The starting design is an antibody Fv directed at a barstar (barnase inhibitor) domain-containing protein from Streptomyces. Nothing here is measured: structures and outcomes alike are computed predictions. Numbering is sequential along each chain.

Target: MTLDPQPLAPALASAEEAGWTTVRLDLDGVRSKAALMRRCAAALRVPEWFGGNWDALADALIDLSWLPDAPGRLLAVTSWRGYAAERAEDWETLGEVLEEAVDFWRGQRGAPPLTVVLAG

Starting design: VH: EVQLVQSGAEVKKPGASVKVSCKASGYTLTSDRMHWVRQAPGQGLEWIGGIVPVRGGAYYRRKFQGRVTMTADTSTSTVYMELSSLRSEDTAVYYCARDRYGDNYWTDPLAYWGQGTLVTVSS VL: DVQVTQSPSSLSASVGDRVTITCRSSQSITSFMGSKLFSWYLHKPGKAPQLLIYDISSLESGVPDRFSGSGSGTDFTLTISSLQPEDFATYYCLQDWLGIYTFGQGTKVEIK

The two are predicted to dock like this:
Amino acid sequence: MTLDPQPLAPALASAEEAGWTTVRLDLDGVRSKAALMRRCAAALRVPEWFGGNWDALADALIDLSWLPDAPGRLLAVTSWRGYAAERAEDWETLGEVLEEAVDFWRGQRGAPPLTVVLAG
Amino acid sequence: EVQLVQSGAEVKKPGASVKVSCKASGYTLTSDRMHWVRQAPGQGLEWIGGIVPVRGGAYYRRKFQGRVTMTADTSTSTVYMELSSLRSEDTAVYYCARDRYGDNYWTDPLAYWGQGTLVTVSS
Amino acid sequence: DVQVTQSPSSLSASVGDRVTITCRSSQSITSFMGSKLFSWYLHKPGKAPQLLIYDISSLESGVPDRFSGSGSGTDFTLTISSLQPEDFATYYCLQDWLGIYTFGQGTKVEIK
């Protein structure tokens, strides 16, 4: 994942100003793919059908129909450095899944965009 | 051959409101993001805000929060910008503009523009 | 709020000159996914603005190839390789951050 980290508070303030929905994916203490999937499901409030794998996460990220109606969505990834260091391959996969979702929403006419930032 | 056609020039007194329209000719205005941009005399371009007509969601630059309202009428393919509590510094040409949507999940900001509407605020 | 600083404010040039205009943003395009939302516009008095460059470096259809865009991070450049009479205008950059569009202040290119 090639994002440069930034301070969380200014990013959240910008999203609030724009009326965007914010989602906080906190990776503190996450040390496995299974734990990552549970944390993603909780943060995104994914319905009970969530399968807990990369394909399920990708599908959830291009749906998001259960989230509040808003002109855009900001996903802020927090406390990520420990996970990125310990699970480098899964960290890269998460980045790819997130980037594909961002590109999907950007291309959907009339749909709220999705933007991802790294906090810290 | 999509065209954005704006309403005519307006002259207003301080404290009044103005409502400028922007009609998408030859195109059904439902899902594309529409924007308003202004230029005061001797000044640069200034983005005011945007709206997604089909969702009705509007969002504005903080400076204009509380004075601007953007609405859409999808049945007539028209968006509106209303600016209230007008001041002399609101004298400007007001443009509507639209993003262009590509085939491969990308958009080009402000690719199409209306002709502009002069709003003059004078006592 | 994102700040976009454009320079120079104005310049005088002759037909055939190479012209370079720069923008610097307070928000790096590498700080978020949703990247490449940086574009350039031309504006002449009495006319609507015209898109020149989108996605940092992509040339809009019908725009002559003497125009080029480049940049990364916070720094972006519009270059006109050989200025033509129709190129005397004011130029603006634009950055989209979280659906909020911010223009640079503009660069007026005048005939010397």

The light chain covers a largely hydrophobic surface. Its Met33 lies among target Met1, Leu3, Leu98 and Val102 and pairs its backbone with target Val116, while light Leu98 rests against target Trp20. The heavy chain makes salt bridges from Asp32, Arg55 and Arg62 to target Arg109, Asp69 and Glu17, respectively. Each design is built on and compared with the template, the best design so far, and only improvements are carried forward.

Predicted binding, given heavy Tyr101→Gln in CDR-H3, drops. Glutamine still lies against target Arg109, but heavy Tyr27 and Ser31 lose their hold on target Arg109 and Gly110. The aromatic ring may support this target loop better than a flexible amide does.

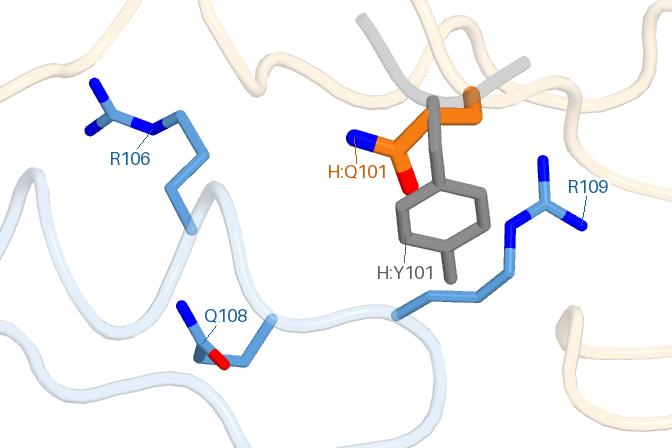
Heavy Tyr101→Gln beside target Arg106, Gln108 and Arg109, with the old side chain gray, the new one orange and target residues blue. These views use one predicted model apiece and draw its polar contacts as dashes; the text follows the consensus of the predictions, so the two can differ.

Modelled affinity after heavy Ser31→Asn in CDR-H1 is about unchanged. Serine touches target Arg109 and shares a backbone hydrogen bond with Gly110, whereas asparagine only grazes Gly110, suggesting that these contacts contribute little.

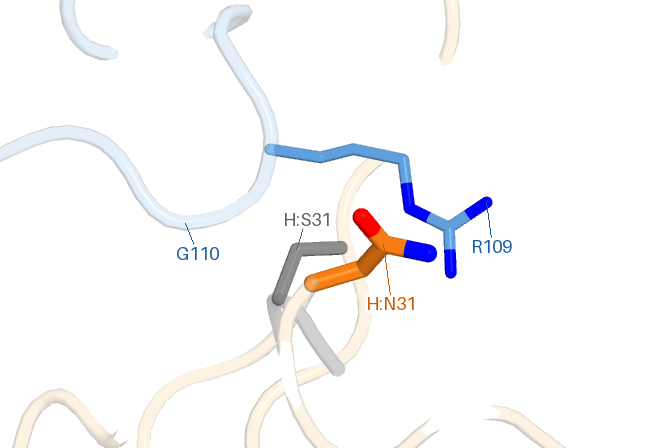
Heavy Ser31→Asn beside target Arg109 and Gly110.

When introduced together, light Ser31→Gly/Trp97→His improve predicted binding, and this design becomes the template. Glycine in CDR-L1 gives up a backbone hydrogen bond to target Gln6. Histidine in CDR-L3 hydrogen-bonds to target Ser14, which tryptophan only brushed. The smaller, polar ring may suit that hydroxyl, but neither mutation can be credited alone.

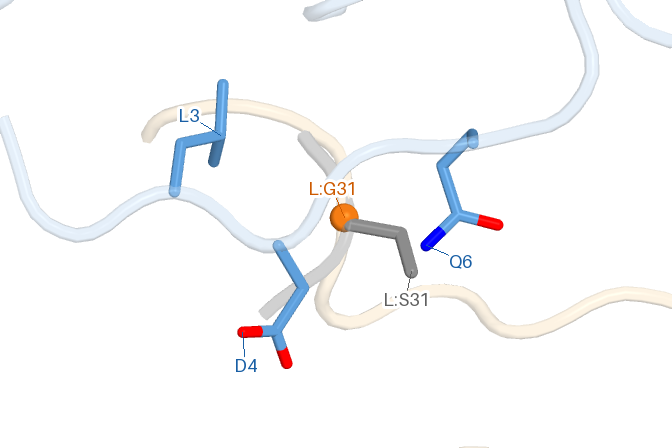
Light Ser31→Gly beside target Leu3, Asp4 and Gln6.

Computed binding, given heavy Leu29→Phe in CDR-H1, stays about level. Leucine has no lasting contact with the target, while phenylalanine reaches target Arg109 to no evident benefit.

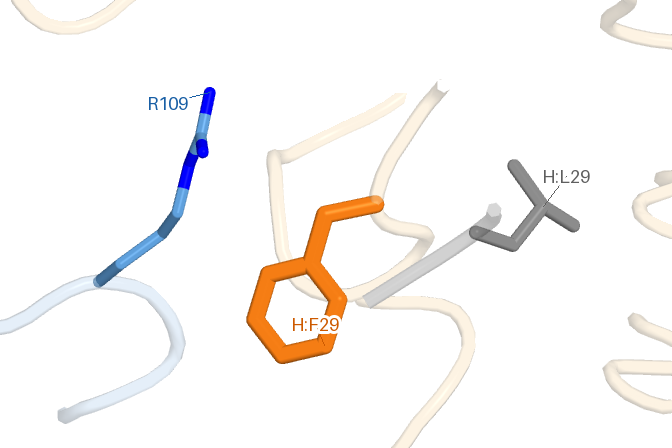
Heavy Leu29→Phe near target Arg109, with the old binder laid onto the new pose.

Predicted affinity after light Gly99→Arg in CDR-L3 is sharply reduced. Glycine sits just within reach of target Ala18 and Trp20, and with arginine the binder cannot be placed reliably. A positive charge is probably hard to accommodate beside these nonpolar residues.

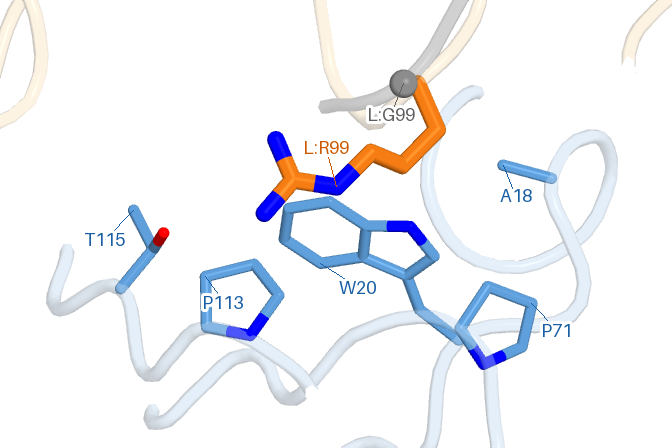
Light Gly99→Arg laid onto the template's pose, near target Ala18, Trp20 and Pro113.

When introduced together, light Gly34→Asp/Leu98→Gly severely impair modelled binding, leaving no dependable pose. In the template, light Gly34 skims target Val102 and Arg106, and light Leu98 nestles among target Ala11, Ser14, Trp20, Leu74 and Thr115. Emptying that pocket could be responsible, as could crowding CDR-L1 with a carboxylate.

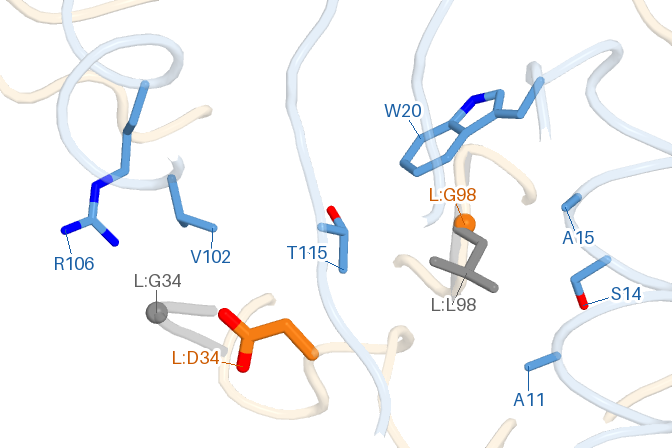
Light Gly34→Asp/Leu98→Gly laid onto the template's pose, near target Trp20, Val102, Arg106 and Thr115.

Predicted binding, given light Thr30→Val in CDR-L1, drops steeply. Threonine lightly touches target Leu3 and Asp4, and valine just reaches Gln6. Packing is lost between light Met33 and target Met1, and between heavy Arg62 and target Glu17. The hydroxyl may help position the loop, but these small changes do not explain so large a drop.

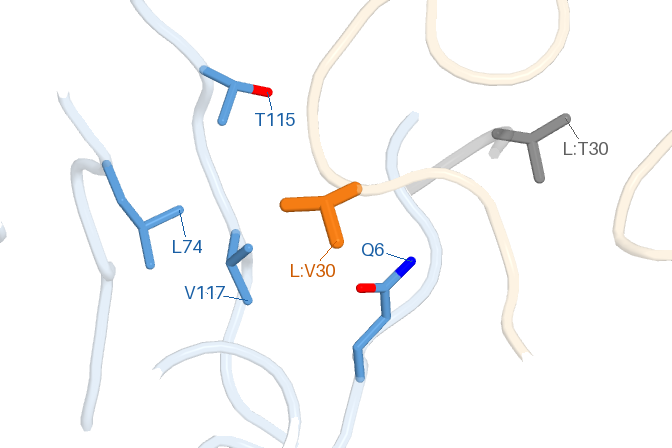
Light Thr30→Val near target Gln6 and Val117, with the old binder laid onto the new pose.

Expected affinity after light Gly99→Phe is about unchanged. The ring settles against target Trp20 and Pro113, so this position evidently has room for more than glycine. Hydrogen bonds gained with target Asp4 and Gln6 may be offset by lost heavy-chain packing.

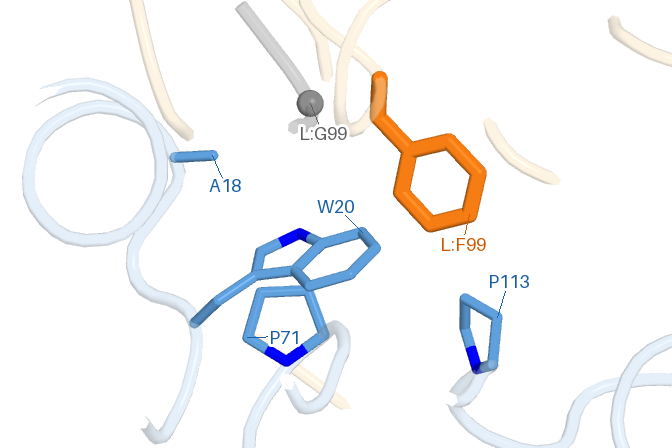
Light Gly99→Phe beside target Ala18, Trp20, Pro71 and Pro113.

When introduced into CDR-H2, heavy Arg55→Leu greatly impairs predicted binding, and the binder's placement becomes uncertain. The arginine only grazes target Asp69 in this template, although they form a salt bridge in the starting design. Losing that charge attraction is a plausible cause.

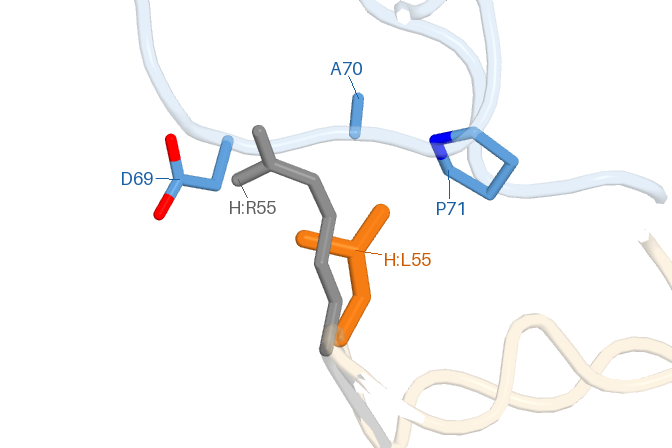
Heavy Arg55→Leu laid onto the template's pose, near target Asp69, Ala70 and Pro71.

Modelled binding, given heavy Trp106→Phe in CDR-H3, stays about level. Tryptophan leans on target Arg106 and Pro113, while the smaller ring keeps neither contact, and heavy Val52 now meets target Pro71. The tryptophan's packing appears dispensable.

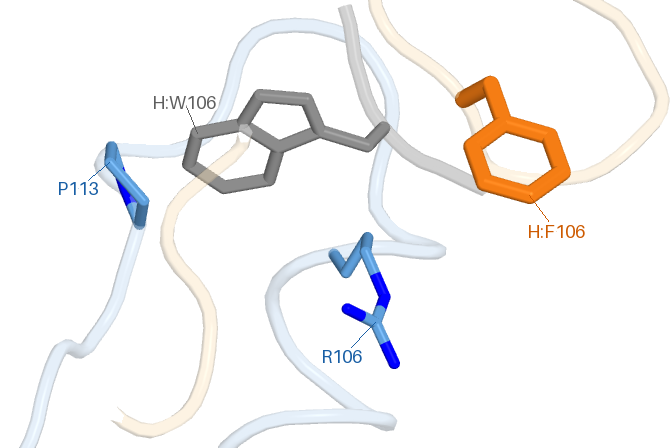
Heavy Trp106→Phe beside target Arg106 and Pro113.

Computed affinity after light Phe32→Asp/Ile100→Pro is greatly reduced, and no reliable complex emerges. In the template, phenylalanine covers target Ala11, Thr115 and Val117, and isoleucine lies along target Ser14, Glu17 and Ala18. Aspartate would bring charge to a mostly nonpolar patch, and proline may distort CDR-L3, but their effects cannot be separated.

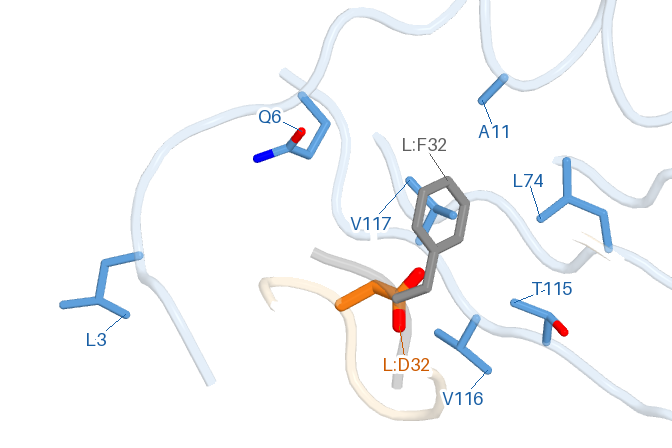
Light Phe32→Asp beside target Ala11, Leu74, Thr115 and Val117.

When introduced into the template, light Gly99→Ser improves predicted binding and is carried forward. Where glycine made only glancing contact, serine rests against target Trp20 and hydrogen-bonds to it. Light Thr30 also gains hydrogen bonds to target Asp4, though some heavy-chain contacts lapse. A small, neutral hydrogen-bonding group seems to suit this site better than arginine's charge or phenylalanine's bulk.

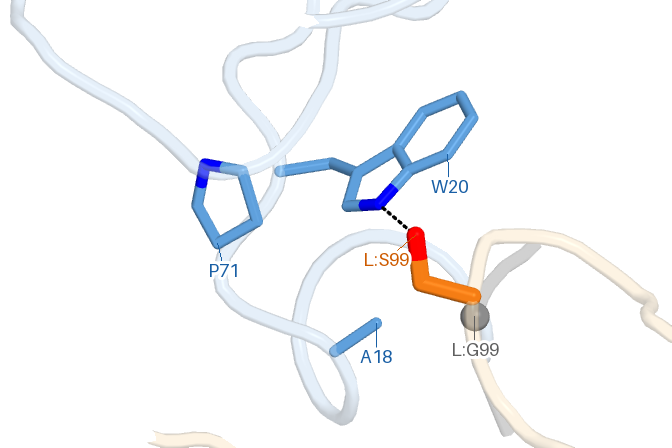
Light Gly99→Ser beside target Ala18, Trp20 and Pro71.

Expected binding, given light Met33→Phe in CDR-L1, drops. Phenylalanine occupies the same pocket but loses contact with target Met1 and the backbone hydrogen bonds to target Thr115 and Val116. The bond from light Ser99 to target Trp20 also disappears. Flexible methionine probably fills the pocket while letting the backbones pair, which a rigid ring may prevent.

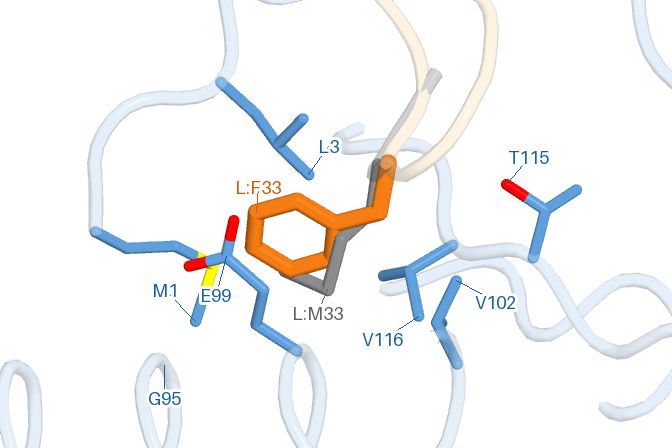
Light Met33→Phe among target Met1, Leu3, Val102 and Val116.

Predicted affinity after heavy Tyr105→Arg in CDR-H3 is essentially unchanged. Contact shifts from target Gly107 to Asp103, but no salt bridge forms despite the opposite charges.

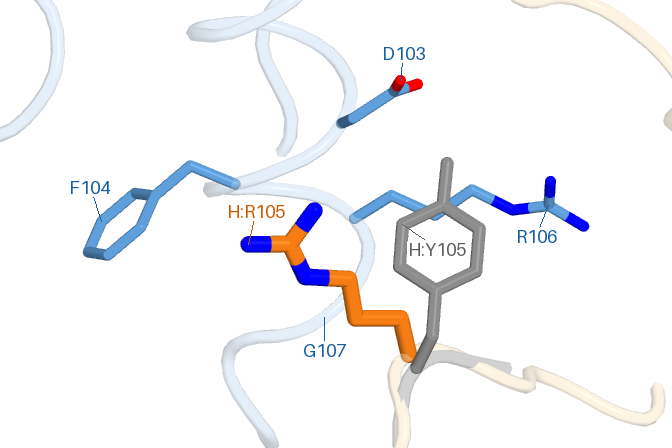
Heavy Tyr105→Arg beside target Asp103, Phe104, Arg106 and Gly107.

When introduced into CDR-L2, light Asp55→Pro impairs computed binding. Aspartate forms a salt bridge with target Arg106, whereas proline makes no stable contact. The lost charge pair is the likely cause, though proline may also strain the loop.

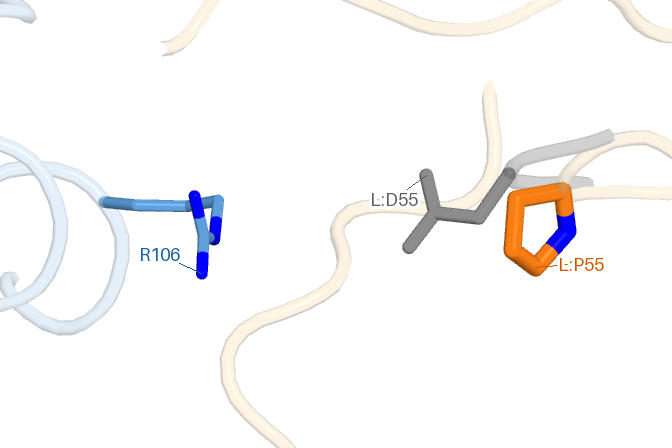
Light Asp55→Pro beside target Arg106.

Predicted binding, given heavy Gly57→Ile in CDR-H2, rises, and this design becomes the template. Isoleucine reaches target Asp69, Ala70 and Pro71, with which glycine had no steady contact. Heavy Arg33 also engages target Pro71 through packing and a hydrogen bond to its backbone. Covering this loop apparently outweighs the loss of a salt bridge to target Glu17 and hydrogen bonds to target Asp4.

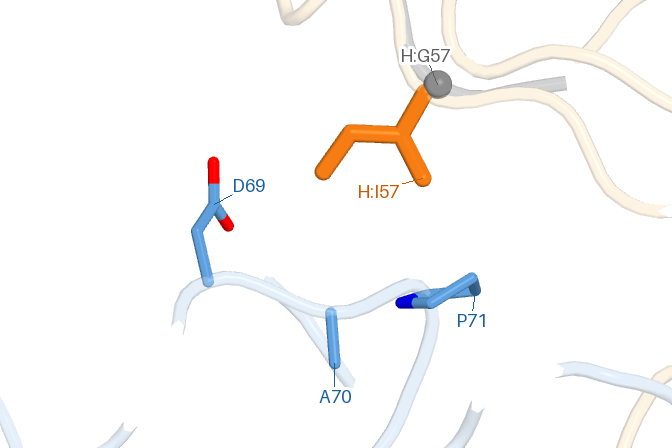
Heavy Gly57→Ile beside target Asp69, Ala70 and Pro71.

Modelled affinity after heavy Arg33→Ser/Tyr101→Asp is reduced. Serine loses arginine's hold on target Pro71. Aspartate gains a salt bridge to target Arg109 but gives up tyrosine's packing there and its hydrogen bonds to the backbone of target Arg106 and Gly107. The new charge pair seems insufficient compensation, although neither mutation is tested alone.

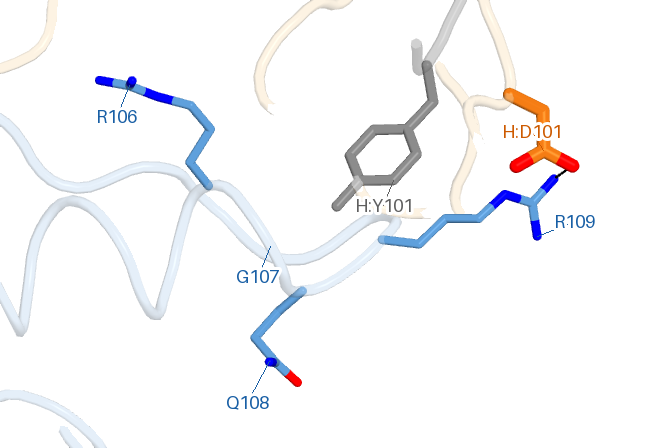
Heavy Tyr101→Asp beside target Arg106, Gly107, Gln108 and Arg109.

The best design overall carries heavy Gly57→Ile and light Ser31→Gly/Trp97→His/Gly99→Ser. It has a confidently modelled interface and is predicted to bind far better than the starting design.

Final design: VH: EVQLVQSGAEVKKPGASVKVSCKASGYTLTSDRMHWVRQAPGQGLEWIGGIVPVRGIAYYRRKFQGRVTMTADTSTSTVYMELSSLRSEDTAVYYCARDRYGDNYWTDPLAYWGQGTLVTVSS VL: DVQVTQSPSSLSASVGDRVTITCRSSQSITGFMGSKLFSWYLHKPGKAPQLLIYDISSLESGVPDRFSGSGSGTDFTLTISSLQPEDFATYYCLQDHLSIYTFGQGTKVEIK

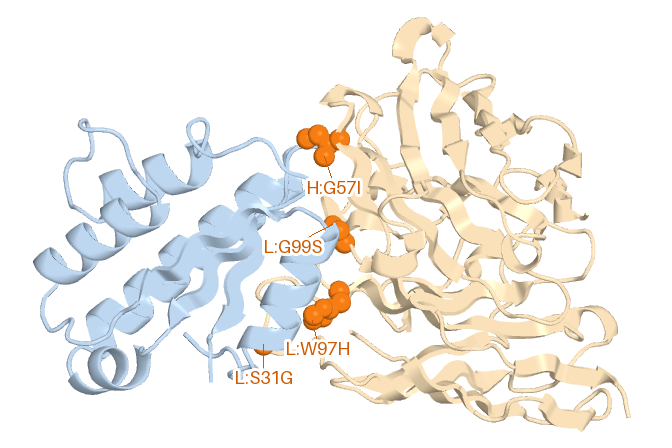
The final complex, with the target pale blue, the binder pale orange and side chains that differ from the start as orange spheres.

Against this target, the predictions favor a hydrophobic light-chain core: flexible methionine at 33 beside target Val116 and, judging from paired mutations, phenylalanine at 32 and leucine at 98. Around it they favor neutral hydrogen-bonding residues, namely light Thr30, light Ser99 against target Trp20, and light His97 against target Ser14 in combination with light Gly31. On the heavy chain they favor nonpolar bulk at 57 over target Pro71 and an aromatic tyrosine at 101 beside target Arg109. Complementary charges appear worth keeping, particularly heavy Arg55 near target Asp69 and light Asp55 near target Arg106.

Heavy positions 29, 31, 105 and 106 tolerate the substitutions tried without predicted gain. The changes to avoid are placing charge on the nonpolar surface, stripping its hydrophobic partners, removing the hydroxyl at light 30, and putting a rigid ring at light 33.